Interviewer: A glutamate sits among hydrophobic residues on a helix of our target, a pyrin domain-containing protein from Mormyridae.

The target sequence is: MTGNSLTDLLLENLKELDDDQLKEFKWKLSHTKYKELKPLSRGQVKHLDRTDLADTMISSYMEVGALEVTLEILKNMTLNDLAGRLKEDLQKCNHIFNLSCFSYKF

The starting nanobody is: EVQLLESGGGEVQPGGSLRLSCAASGFTDSNTYEHWYRQAPGKQREWVSTISFLGLELYAESVKGRFTISRDNAKNTLYLQMSSLRAEDTAVYYCAREDIYRPDFAVWGQGTLVTVKP

The two are predicted to dock like this:
Amino acid sequence: MTGNSLTDLLLENLKELDDDQLKEFKWKLSHTKYKELKPLSRGQVKHLDRTDLADTMISSYMEVGALEVTLEILKNMTLNDLAGRLKEDLQKCNHIFNLSCFSYKF
Amino acid sequence: EVQLLESGGGEVQPGGSLRLSCAASGFTDSNTYEHWYRQAPGKQREWVSTISFLGLELYAESVKGRFTISRDNAKNTLYLQMSSLRAEDTAVYYCAREDIYRPDFAVWGQGTLVTVKP
Repeated sequence: MTGNSLTDLLLENLKELDDDQLKEFKWKLSHTKYKELKPLSRGQVKHLDRTDLADTMISSYMEVGALEVTLEILKNMTLNDLAGRLKEDLQKCNHIFNLSCFSYKF
Repeated sequence: EVQLLESGGGEVQPGGSLRLSCAASGFTDSNTYEHWYRQAPGKQREWVSTISFLGLELYAESVKGRFTISRDNAKNTLYLQMSSLRAEDTAVYYCAREDIYRPDFAVWGQGTLVTVKP
């Protein structure tokens, strides 16, 4: 991963989805409640491309929350290689100080 | 105001086990990340483990397979079960709590000392 922000990591993972997978991703996103997060409706996400979807998820869940929700959806879609790589990338991040995986020092 | 208090530290022989607790007081019911960090003398603070609000458990490579993070929501308490302890695990252990919507604001405990005898 050569990106230098959590936003880039999210977009790269959404770009790994083909069009059918993206459709399923958006369906799961709008039909699953993630604890106390405000759910996104089908109308909010159905027509979004990968870039706009990333922006919408970050606006709703912040960067780390959007990445964790993405990880859960990828696991539920049985995209285990992609989910595994995202989990590894998250383990490399120290998110407690809003640190980027690739750019910020404490 | 949320306050965190760690307990369970102490001296242990190599190969031993300890369970650390982090009791939270004051209110929080929001989506939070809960963490353990540690700091050995003369070293920078090091991330150890995180449990997410969705239950994902993340571990530093140096502790994988030996440490287990968990929480008891009824007691509002975070735990770190440490096994197969080594001298390099000697450190002050801190818990921290971070709200998903305020990622720059972590609440920290005061720390509990773990000493693994040489």

How do they meet?

Designer: That glutamate, target E68, accepts hydrogen bonds from binder Y33 and S52. Every structure and outcome here is predicted, and none is measured. Numbering is sequential along each chain, with no antibody scheme, and mutations are always in the binder.

Interviewer: What do F53W and L54I do in CDR2?

Designer: Predicted affinity is far lower than for the start, our baseline. F53 rests against target K35 and L37, and L54 against target Y34 and E68. The variant has no reliable placement; the larger ring or shifted branch may fit poorly.

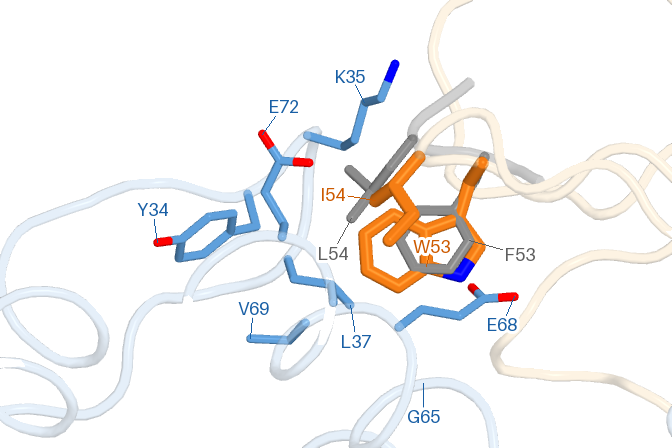
F53W and L54I, with old side chains gray and new ones orange, beside target Y34, K35, L37 and E68 in blue. Only one of the repeated predictions is pictured each time, with dashes for its possible hydrogen bonds; only those that persist from model to model count as bonds in the text.

Interviewer: And Y33D in CDR1 with L58V in CDR2?

Designer: That scores far below the baseline. Y33 touches target V64 and hydrogen-bonds to target G65 and E68, while L58 meets target Q91. No dependable pose emerges, but aspartate could repel E68.

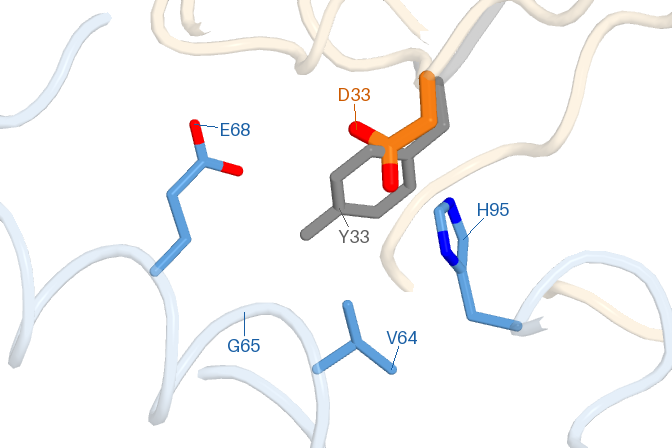
Y33D overlaid on the baseline pose, near target V64, G65 and E68.

Interviewer: What about Y101G and P103S in CDR3?

Designer: They are predicted to be deleterious. Y101 lies against target L37, and P103 grazes target M62. The new pose is uncertain, and the loop may be too flexible.

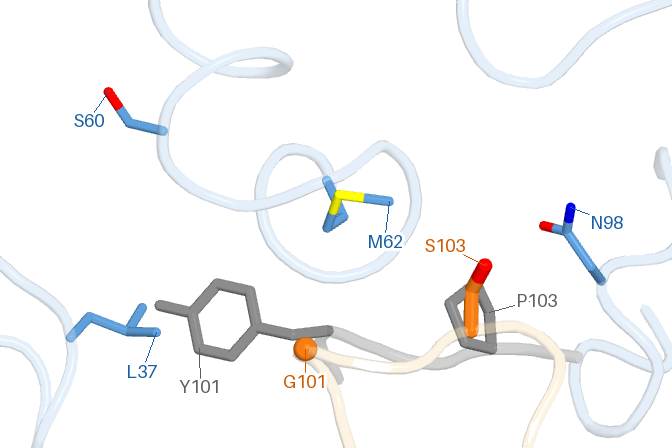
Y101G and P103S overlaid on the baseline pose, near target L37 and M62.

Interviewer: N31D with Y59F?

Designer: Predicted affinity is much lower, with no convincing pose. N31 in CDR1 hydrogen-bonds to the backbone of target E36, whose side chain might repel aspartate. Y59 in CDR2 only brushes target Q91.

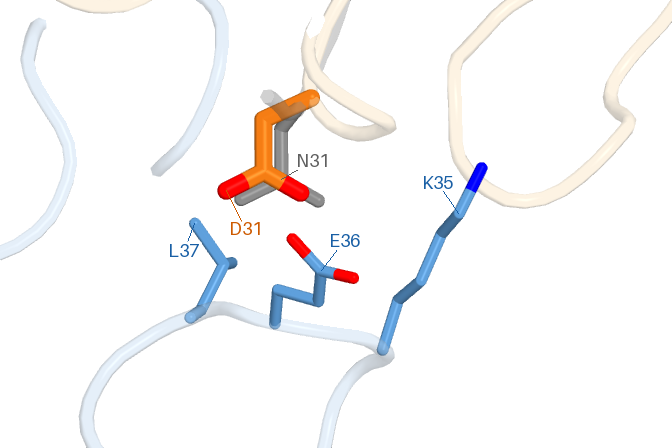
N31D overlaid on the baseline pose, near target E36.

Interviewer: How do N31G and S52T fare?

Designer: They score below the baseline. G31 loses target E36, while T52 keeps the bond to target E68 and adds packing. The pose shifts, gaining backbone bonds to E68 but separating F53 from target L37 and breaking Y33's bond to target G65. These mixed changes leave the cause unclear.

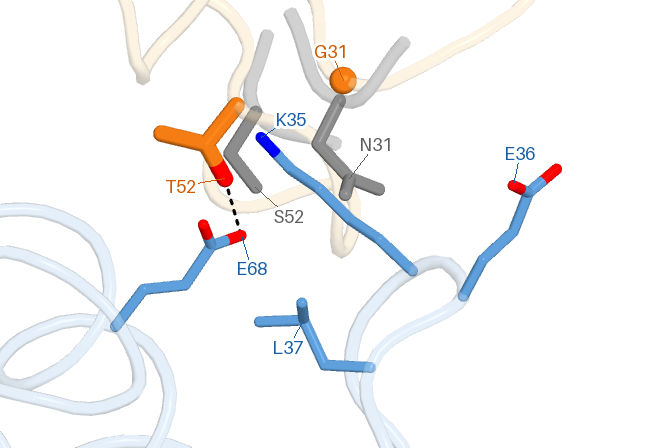
N31G and S52T beside target K35, E36 and E68.

Interviewer: And N31G with L58P?

Designer: The pair is predicted to be strongly deleterious and cannot be placed reliably. It replaces the residues contacting target E36 and Q91, and proline may distort CDR2.

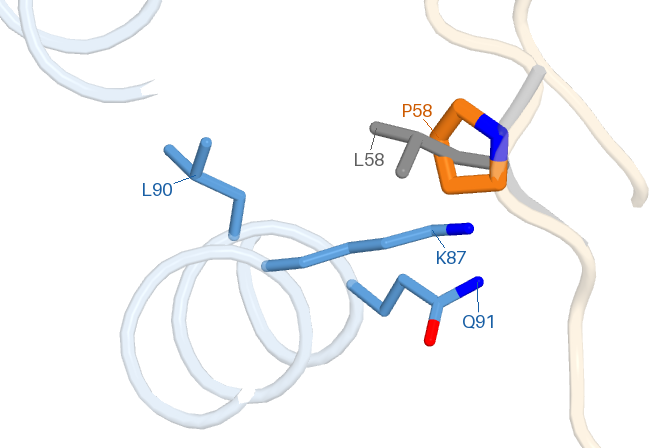
L58P overlaid on the baseline pose, near target L90 and Q91.

Interviewer: Y33L with I100V?

Designer: Predicted affinity is lower. L33 still touches target V64 but lacks the hydroxyl for bonding to target G65 and E68. In the shifted pose, CDR3's V100 loses isoleucine's packing against target L37 and G65. Either loss could matter.

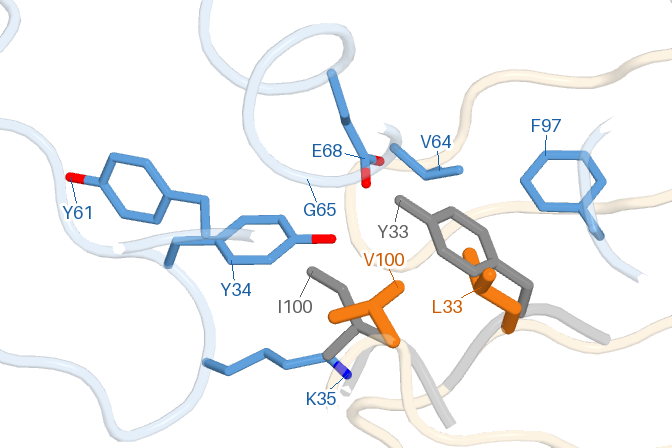
Y33L and I100V beside target V64, G65 and E68.

Interviewer: What about S52T with F53Y?

Designer: Predicted affinity is higher, so this becomes the baseline. T52 bonds to and packs against target E68. Y53 retains the ring's contacts and adds hydrogen bonds to target K35 and the E36 backbone. As the pose shifts, L54's backbone bonds to target E68, and N31 releases target E36. S52T also appears in a losing variant, so its partner seems to matter.

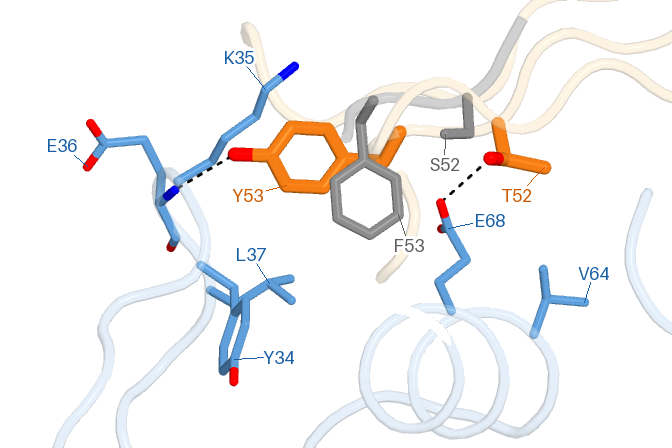
S52T and F53Y beside target K35, E36, L37 and E68.

Interviewer: T52R with D104G?

Designer: This scores far below the new baseline, without a trustworthy pose. Arginine complements target E68 in charge but may be too long for threonine's place. D104 in CDR3 merely skims target S103.

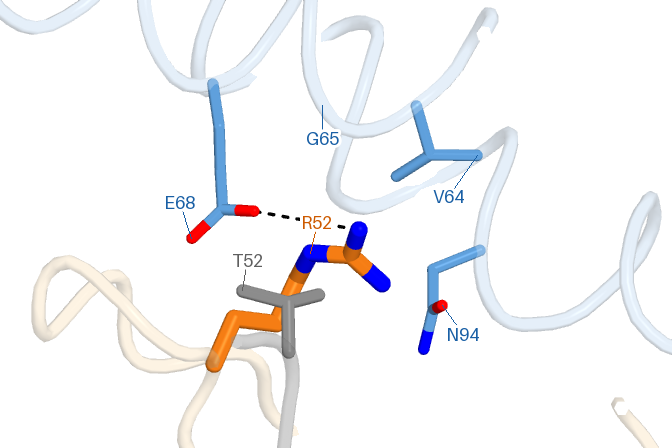
T52R beside target V64 and E68.

Interviewer: And L54N with D104W?

Designer: Predicted affinity is far lower, and the placement is unresolved. L54 nestles among target Y34, K35, E68 and V69, where a polar amide probably packs poorly. The bulky tryptophan could also contribute.

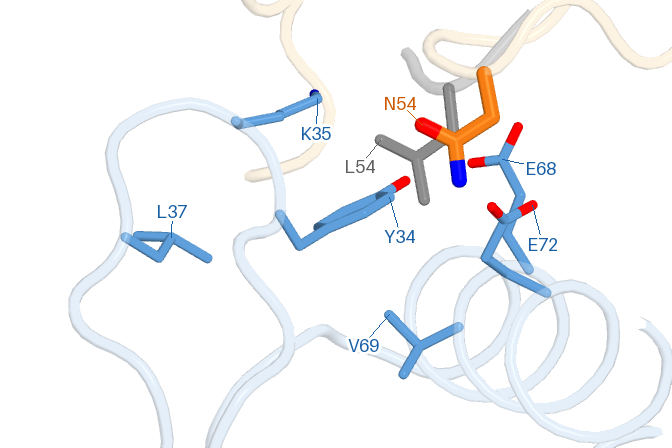
L54N beside target Y34, K35, E68 and V69.

Interviewer: What happens with L58F and D104G?

Designer: They are predicted to be deleterious. F58 keeps leucine's contacts with target L90, Q91 and F97 and adds target N94, while G104 makes no lasting contact. The added packing does not explain the result.

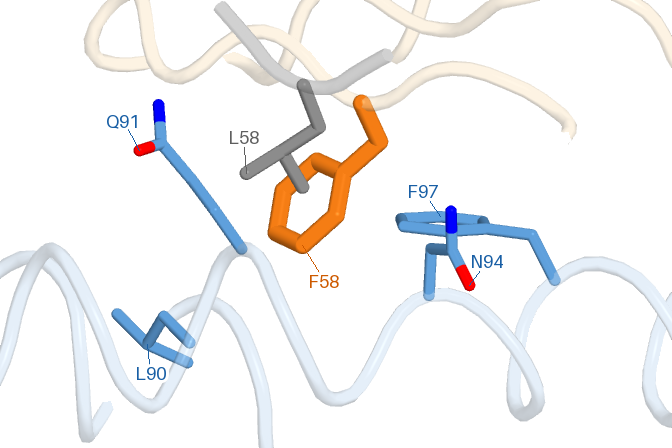
L58F beside target L90, Q91, N94 and F97.

Interviewer: E98Q with P103R, both in CDR3?

Designer: The variant scores above the baseline, and both mutations carry forward. R103 keeps proline's contact with target M62 and adds a salt bridge to target E63. That plausibly outweighs position 98 losing target F102 and Y33 losing its bond to target E68, though neither mutation is tested alone.

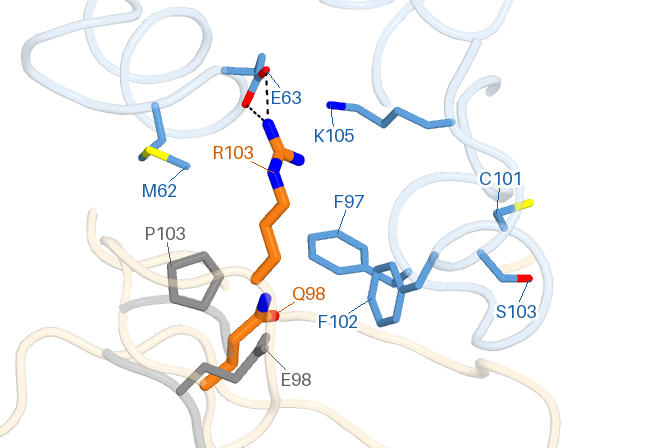
E98Q and P103R beside target M62, E63 and F102.

Interviewer: How about Y33R with T50E?

Designer: Predicted affinity is much lower, with no credible pose. Y33 contacts target V64 and G65, and T50 in CDR2 lies against target F97. Burying charges on that nonpolar surface is probably costly.

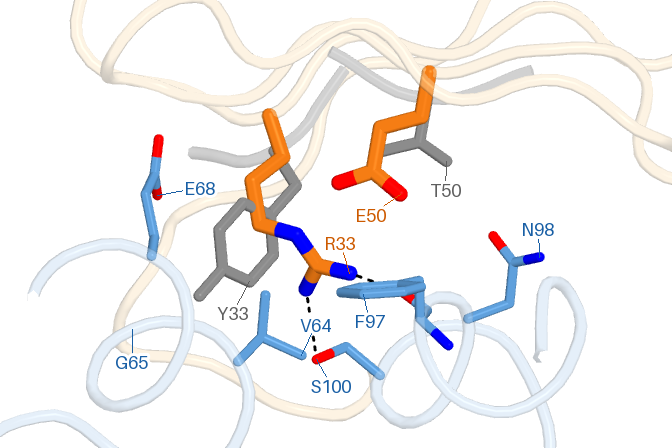
Y33R and T50E beside target V64, G65 and F97.

Interviewer: L54Y with G55W?

Designer: That scores far below the baseline. L54 already fits against target Y34 and V69, and G55 just reaches target E68. The variant's placement is uncertain, but two large rings may crowd this turn.

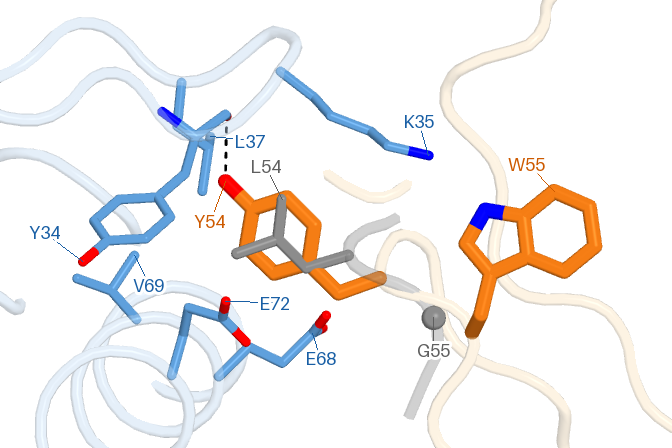
L54Y and G55W beside target Y34, E68 and V69.

Interviewer: And Y101F with F105P in CDR3?

Designer: They are predicted to be strongly deleterious. Position 101 still brushes target L37 and M62 but no longer S60, and P105 gives up the packing against target L99. CDR2 also loses contacts with target Y34, V69 and L71, suggesting an effect that spreads across the interface.

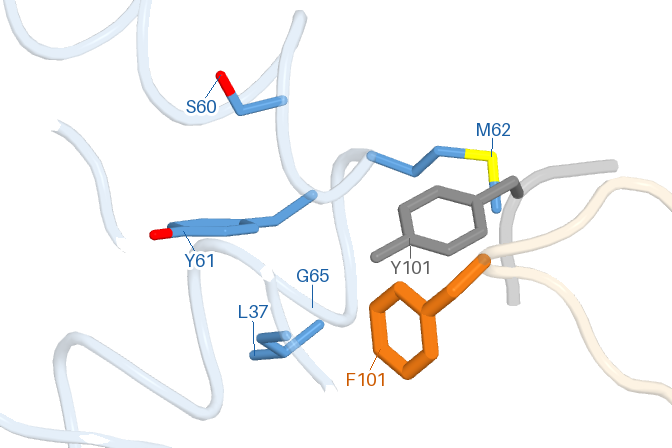
Y101F beside target L37, S60 and M62.

Interviewer: What about E57I with F105P?

Designer: This pair is predicted to be beneficial and joins the baseline. Position 57 in CDR2 keeps its backbone bond to target Q91, while P105 only grazes target L99. Y33 gains target F97 and Y53's backbone bonds to target E68, though L56 loses target L71. Proline is thus tolerated in this pairing, but the mutated residues' own contacts do not explain the gain.

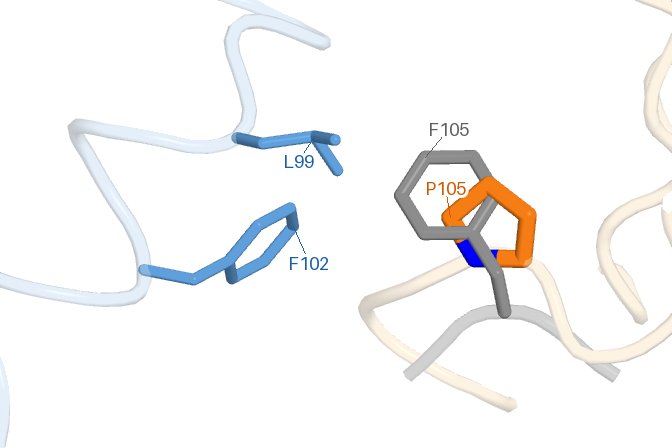
F105P beside target L99 and F102.

Interviewer: T32Y with E34T in CDR1?

Designer: They are predicted to be about neutral, so the baseline stays. Neither position contacts the target consistently, before or after.

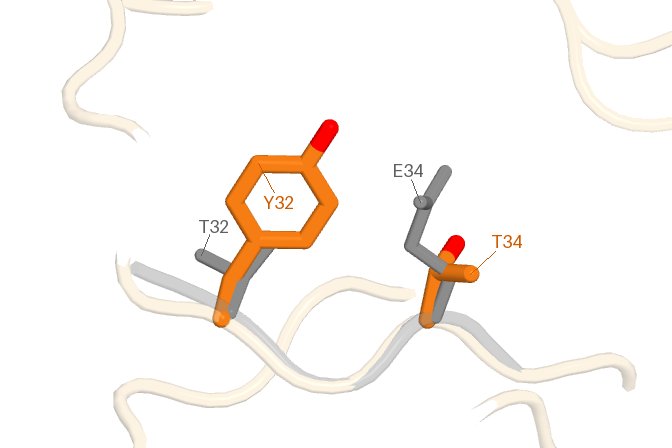
T32Y and E34T, with no target residue close enough to draw.

Interviewer: Which design is best overall?

Designer: The one carrying S52T, F53Y, E57I, E98Q, P103R and F105P. Its predicted affinity is far higher than the start's, and its interface is modelled with confidence.

Its sequence is: EVQLLESGGGEVQPGGSLRLSCAASGFTDSNTYEHWYRQAPGKQREWVSTITYLGLILYAESVKGRFTISRDNAKNTLYLQMSSLRAEDTAVYYCARQDIYRRDPAVWGQGTLVTVKP

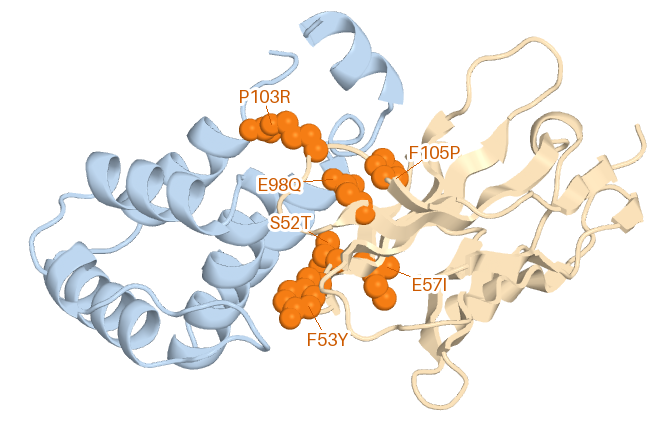
The final complex, with the target pale blue, the binder pale orange and side chains that differ from the start as orange spheres.

Interviewer: So what does this target want from a binder?

Designer: The predictions favor surrounding target E68 with hydrogen bonds, from a small hydroxyl side chain at binder position 52 and the backbone at 53 and 54. They favor tyrosine at 53 along target K35 to L37, tyrosine at 33 over target V64 and G65, and arginine at 103 facing target E63.

Packing supplies much of the rest: leucine at 54 against target Y34 and V69, and leucines at 56 and 58 against target L90. Binder H35, W47, T50 and Q98 gather around target F97, while framework Y37, R45 and W108 meet target L99.

The predictions disfavor variants with charges at 33, 50 or 52, extra bulk at 54 and 55, or replacements for L54, L58 or Y101. Because the mutations come in pairs, these preferences for single positions remain inferences.